The target is an FHA domain-containing protein from Comamonadaceae.

Target sequence: MDYEKTMLFKPGMALPKIANSRPAPLTPAAPLQADVKVLSGAAAGRQVSLVKVVTTIGKPGVAVASITKRHHGFVLAHVEGDEKPVLNGESITDVPVTLKDGDRIEVVGTTMLFIQR

The binder is an antibody Fv with these starting sequences: VH: DVQLQESGPSLVKPSQTLSLTCSVTGDSIRSRKWSWIRKFPGNRLEYMGYVYSAENPFYNPSLKSRISITRDTSKNQYYLDLNSVTTEDTATYYCANENGQYWGQGTLVTVSA VL: DIVLTQSPATLSVTPGNSVSLSCRASQSIYNQLHWYQQKSHESPRLLIKYADRLHSGIPSRFSGSGSGTDFTLSINSVETEDFGMYFCQQLLSRPYTFGGGTKLEIK

The target site spans strands bearing charged K37, D103, R104 and E106 beside hydrophobic L113 and I115, with loops contributing L39, S40, N88, G89, V108 and G109. Numbering is sequential along each chain, and binder residues are marked heavy or light. All structures and binding outcomes here are computed rather than measured.

## Design 1

What does light L92F, in CDR-L3, do to the starting design?

Result: A large predicted loss. The leucine rests against target L39, whereas the phenylalanine variant has no reliable pose. The ring may fit poorly in these surroundings.

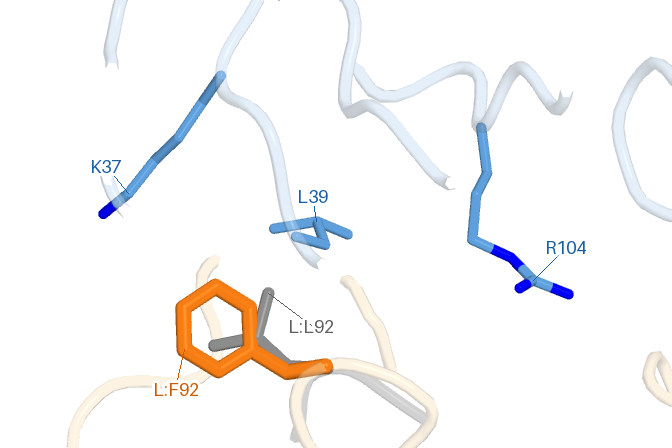
Light L92F is shown with the old side chain gray, the new one orange, and target K37, L39 and R104 blue. Throughout, dashed lines are the polar contacts of just the one model drawn; the description keeps to bonds found in a majority of the models.

## Design 2

How does the conservative replacement heavy K33R, in CDR-H1, fare?

Result: It is predicted to diminish binding sharply. The lysine forms a salt bridge with target E106 and a hydrogen bond to T111. Arginine keeps the charge, but the complex cannot be modelled confidently, leaving the cause unclear.

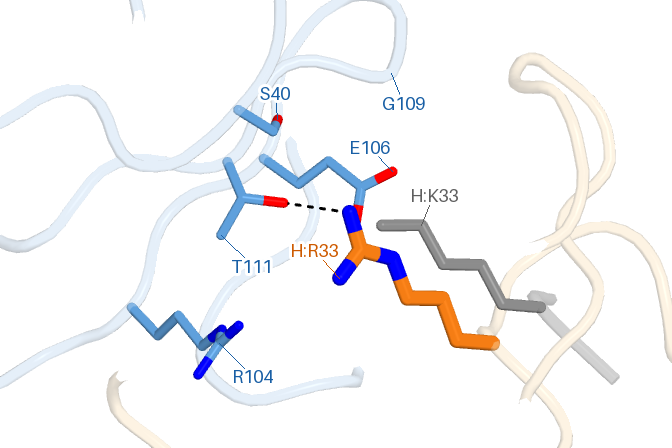
Heavy K33R appears with target E106, G109 and T111.

## Design 3

What happens when light Y30F removes a hydroxyl from CDR-L1?

Result: Predicted binding falls steeply. The tyrosine lies against target K37, L113 and I115, and no dependable pose emerges with phenylalanine. The hydroxyl may suit this patch's polar edge, though it makes no identified hydrogen bond.

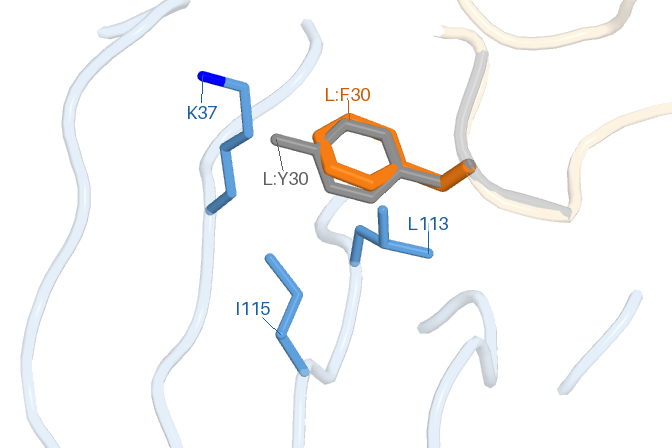
Light Y30F is overlaid on the earlier pose beside target K37, L113 and I115.

## Design 4

How does a smaller side chain, light Y30V, compare with the start?

Result: A predicted loss. Valine is probably too short to cover target K37, L113 and I115 as tyrosine does, although its placement is uncertain.

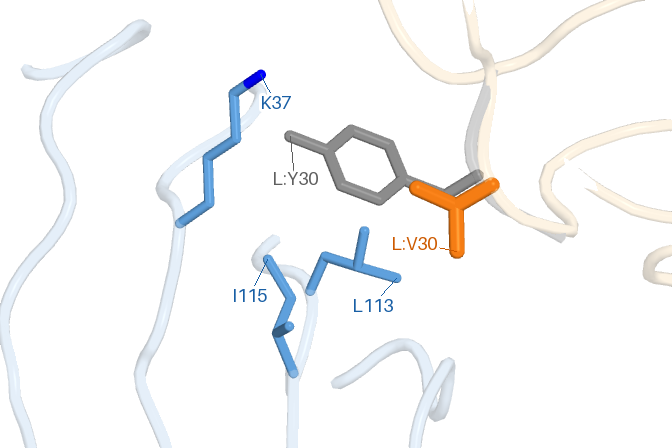
Light Y30V is drawn with target K37, L113 and I115.

## Design 5

What follows from heavy Q101F in CDR-H3?

Result: A predicted gain makes this the current lead. Glutamine has no lasting target contact, while phenylalanine settles against G89, whose lack of a side chain can let a ring approach the backbone. Heavy K33 and Y52 gain packing against target G109 and V108, respectively. Hydrogen bonds from heavy Y52 to target E106 and from light Q32 to target G102 disappear, suggesting that the added packing outweighs them.

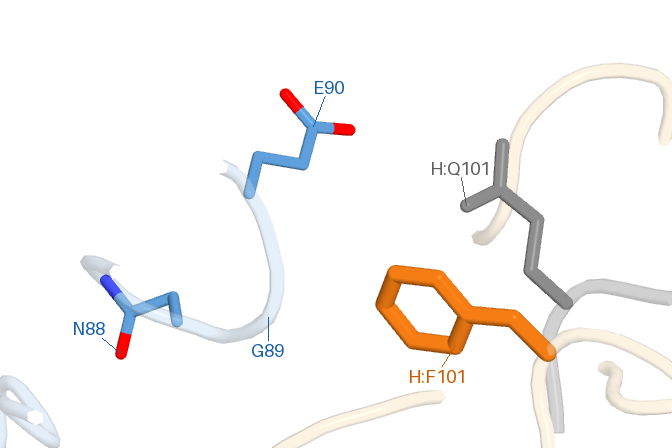
Heavy Q101F appears with target N88, G89 and E90.

## Design 6

How do heavy E98K in CDR-H3 and light Q32R in CDR-L1 perform together?

Result: The pair is predicted to diminish binding greatly. In the current lead, heavy E98 sits near like-charged target E106, while light Q32 hydrogen-bonds to target R104 and touches L113. Lysine might ease repulsion, but arginine could introduce it near R104. Without a trustworthy pose or separate tests, neither can be blamed.

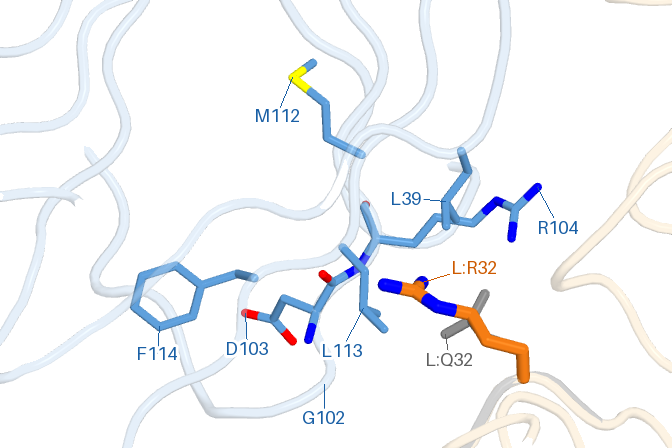
Light Q32R is overlaid on the earlier pose near target G102, R104 and L113.

## Design 7

With heavy F101 in place, what does light L92F do?

Result: It brings a predicted loss. Phenylalanine contacts target L39 just as leucine does, and heavy N99 gains contact with target G89. These contacts do not explain the decline.

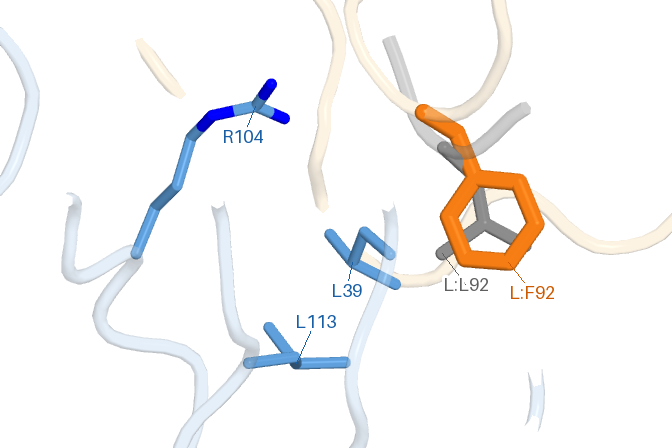
Light L92F is shown beside target L39, R104 and L113.

## Design 8

How does heavy K33R behave in the current lead?

Result: Predicted binding is essentially unchanged, and lysine stays. Arginine preserves the salt bridge to target E106 and the hydrogen bond to the G109 backbone. Light Q32 regains its bond to target G102, but packing against target L39, V108 and G109 is reduced. The contrast with design 2 suggests that tolerance of arginine depends on the surrounding sequence.

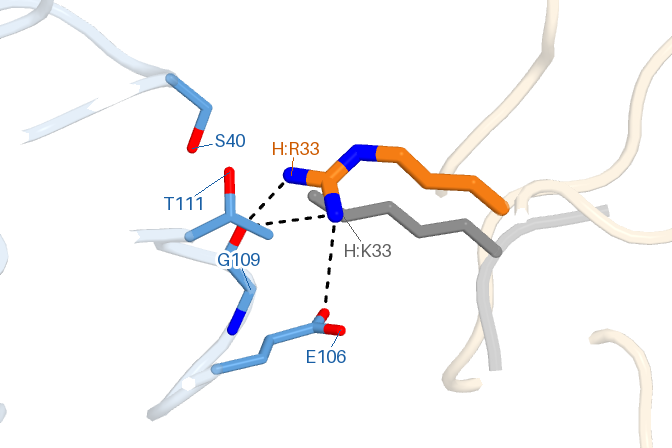
Heavy K33R is drawn with target S40, E106, G109 and T111.

## Design 9

What comes of making light position 30 acidic through Y30D?

Result: A large predicted loss. Aspartate could in principle pair with target K37, but no convincing pose appears. A short, charged group is probably a poor substitute for tyrosine over hydrophobic L113 and I115.

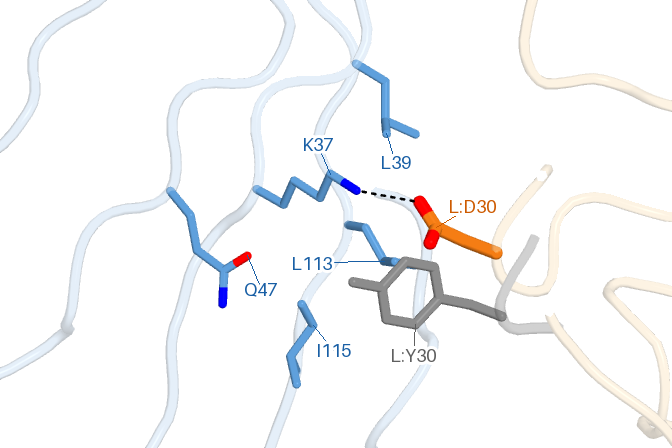
Light Y30D appears with target K37, L113 and I115.

## Design 10

What is the effect of combining light R53L in CDR-L2 with light L92R?

Result: Predicted binding drops heavily, and the antibody docks differently. Light position 53 loses its salt bridge to target D103, along with its proximity to like-charged K100, and only grazes E106 and G109. Light position 92 leaves target L39 without finding a stable partner. Either replacement could drive the shift.

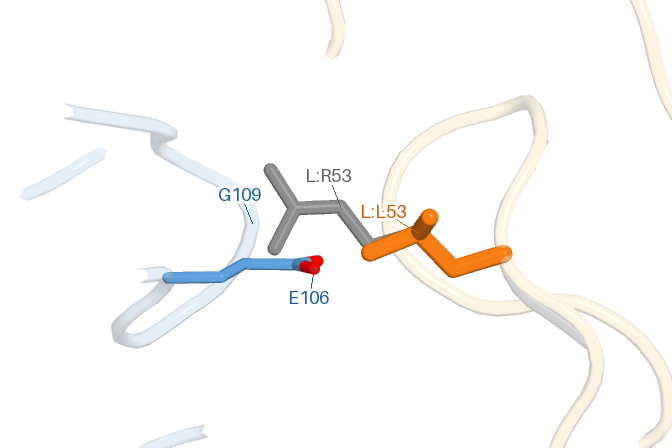
Light R53L is shown near target E106 and G109, with the old binder overlaid on the new pose.

## Design 11

How does heavy Y52T, in CDR-H2, affect the complex?

Result: The prediction is about level, so the current lead stands. Threonine gives up the tyrosine's packing against target V108 and G109 and its bond to the G109 backbone. Heavy A54 takes over from heavy K33 in packing against G109, while heavy K33 and E55 gain hydrogen bonds to target S40 and G41, respectively. These adjustments may compensate.

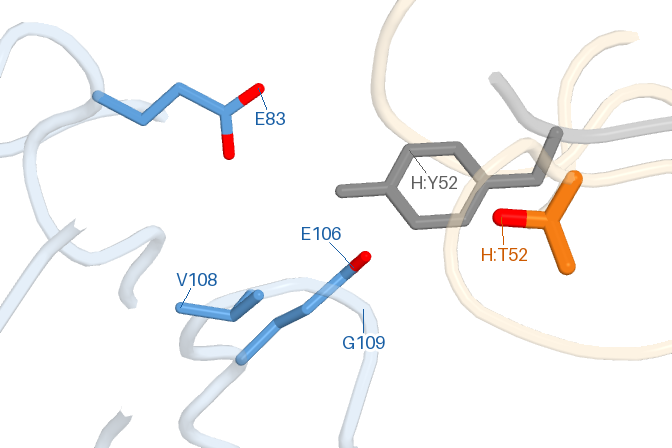
Heavy Y52T is drawn with target E83, E106, V108 and G109.

## Design 12

What happens when light Y50F, in CDR-L2, accompanies light L92F?

Result: The pair is predicted to boost binding, and both join the current lead. Light F50 keeps the tyrosine's contacts with target N88 and R104, while light F92 reaches target K37 as well as L39. Only Y50F separates this from design 7, so removing the hydroxyl appears helpful when F92 is present, perhaps by letting the light chain settle differently. Its effect alongside light L92 is untested.

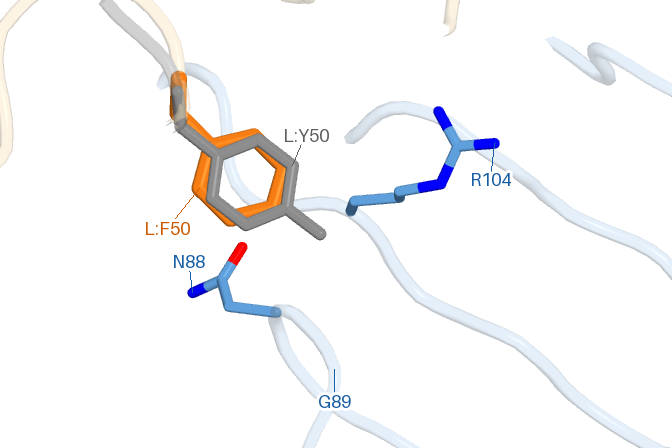
Light Y50F appears with target N88, G89 and R104.

## Design 13

How does heavy E98R fare together with light N31S in CDR-L1?

Result: The predicted loss is large. Light N31 lies against target G102 and bonds to its backbone, which the shorter serine might not reach. Arginine at heavy 98 could attract target E106 yet repel R104. The variant cannot be placed reliably, and the two effects remain entangled.

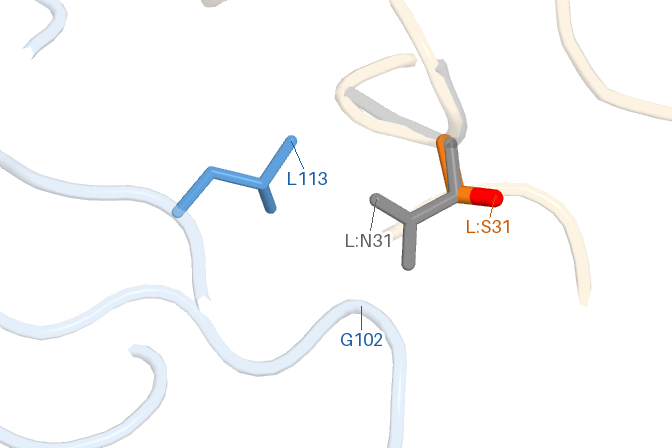
Light N31S is overlaid on the earlier pose beside target G102 and L113.

## Design 14

What does the charge reversal light R94E do in CDR-L3?

Result: It yields a predicted gain and enters the current lead. Arginine only brushes target S40 and G41, whereas glutamate sits against S40. Heavy E98 gains a salt bridge to target R104, and heavy S31 meets target E83. Meanwhile, heavy K33 trades its salt bridge with target E106 for packing, heavy Y52 loses its bond to target G109, and light Y30 leaves target K37. The benefit may come from this wider rearrangement.

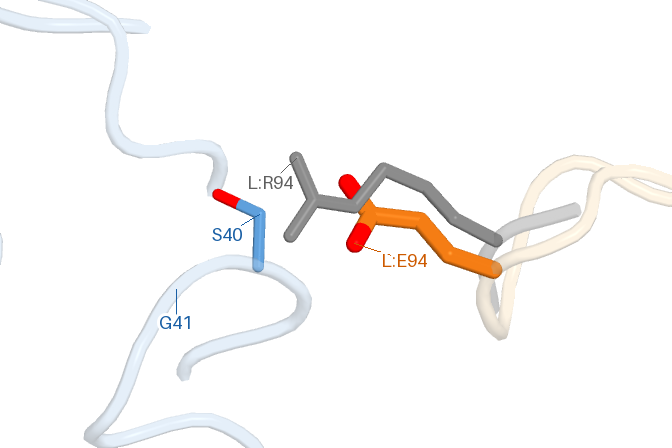
Light R94E is shown with target S40 and G41.

## Design 15

What follows when heavy K33A shortens this CDR-H1 side chain?

Result: It is predicted to diminish binding severely. The lysine lies along target E106 and G109 and hydrogen-bonds to T111 and the G109 backbone. Alanine's side chain cannot make those bonds, which may explain the lack of a credible pose.

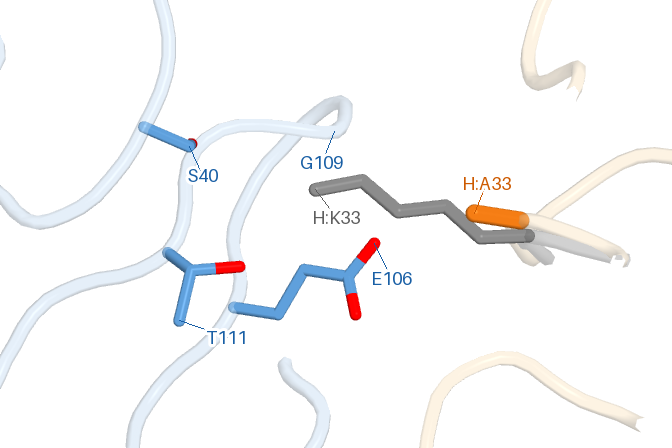
Heavy K33A is overlaid on the earlier pose with target E106, G109 and T111.

## What the predictions favor

The best overall is design 14, a large predicted gain over the start with a confidently modelled interface. It carries heavy Q101F and light Y50F, L92F and R94E.

Final sequences: VH: DVQLQESGPSLVKPSQTLSLTCSVTGDSIRSRKWSWIRKFPGNRLEYMGYVYSAENPFYNPSLKSRISITRDTSKNQYYLDLNSVTTEDTATYYCANENGFYWGQGTLVTVSA VL: DIVLTQSPATLSVTPGNSVSLSCRASQSIYNQLHWYQQKSHESPRLLIKFADRLHSGIPSRFSGSGSGTDFTLSINSVETEDFGMYFCQQLFSEPYTFGGGTKLEIK

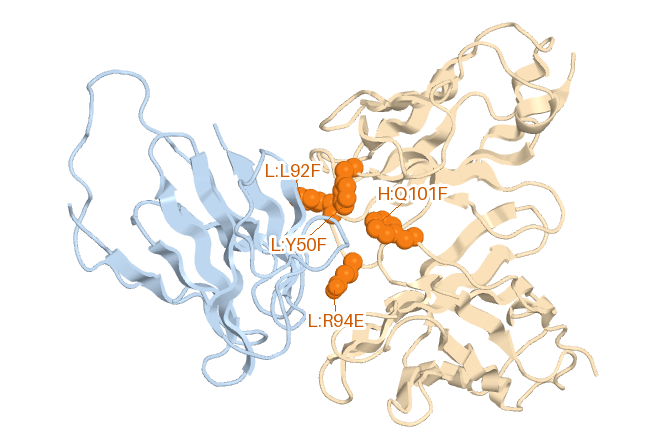
The final complex shows the target in pale blue, the binder in pale orange, and side chains that differ from the start as orange spheres.

The predictions favor aromatic packing, with tyrosine at light 30 over target L113 and I115 and phenylalanine at heavy 101 against target G89. Phenylalanine at light 92, beside target L39, is favored only in company with light F50. Heavy 33 suits a long hydrogen-bond donor near target E106, G109 and T111, with lysine the safer choice. Light 94 prefers glutamate to arginine, while heavy 52 can tolerate threonine.

The modelled polar network centers on target R104, which meets heavy E98, light Q32, light Y96 and the light L91 backbone. Nearby, light N31 bonds to target G102 and light R53 pairs with target D103.

The predictions argue against replacing light Y30 or truncating heavy K33. They also disfavor positive charge at heavy 98, light 32 or light 92, and the loss of light N31 or R53, although those warnings rest only on paired replacements.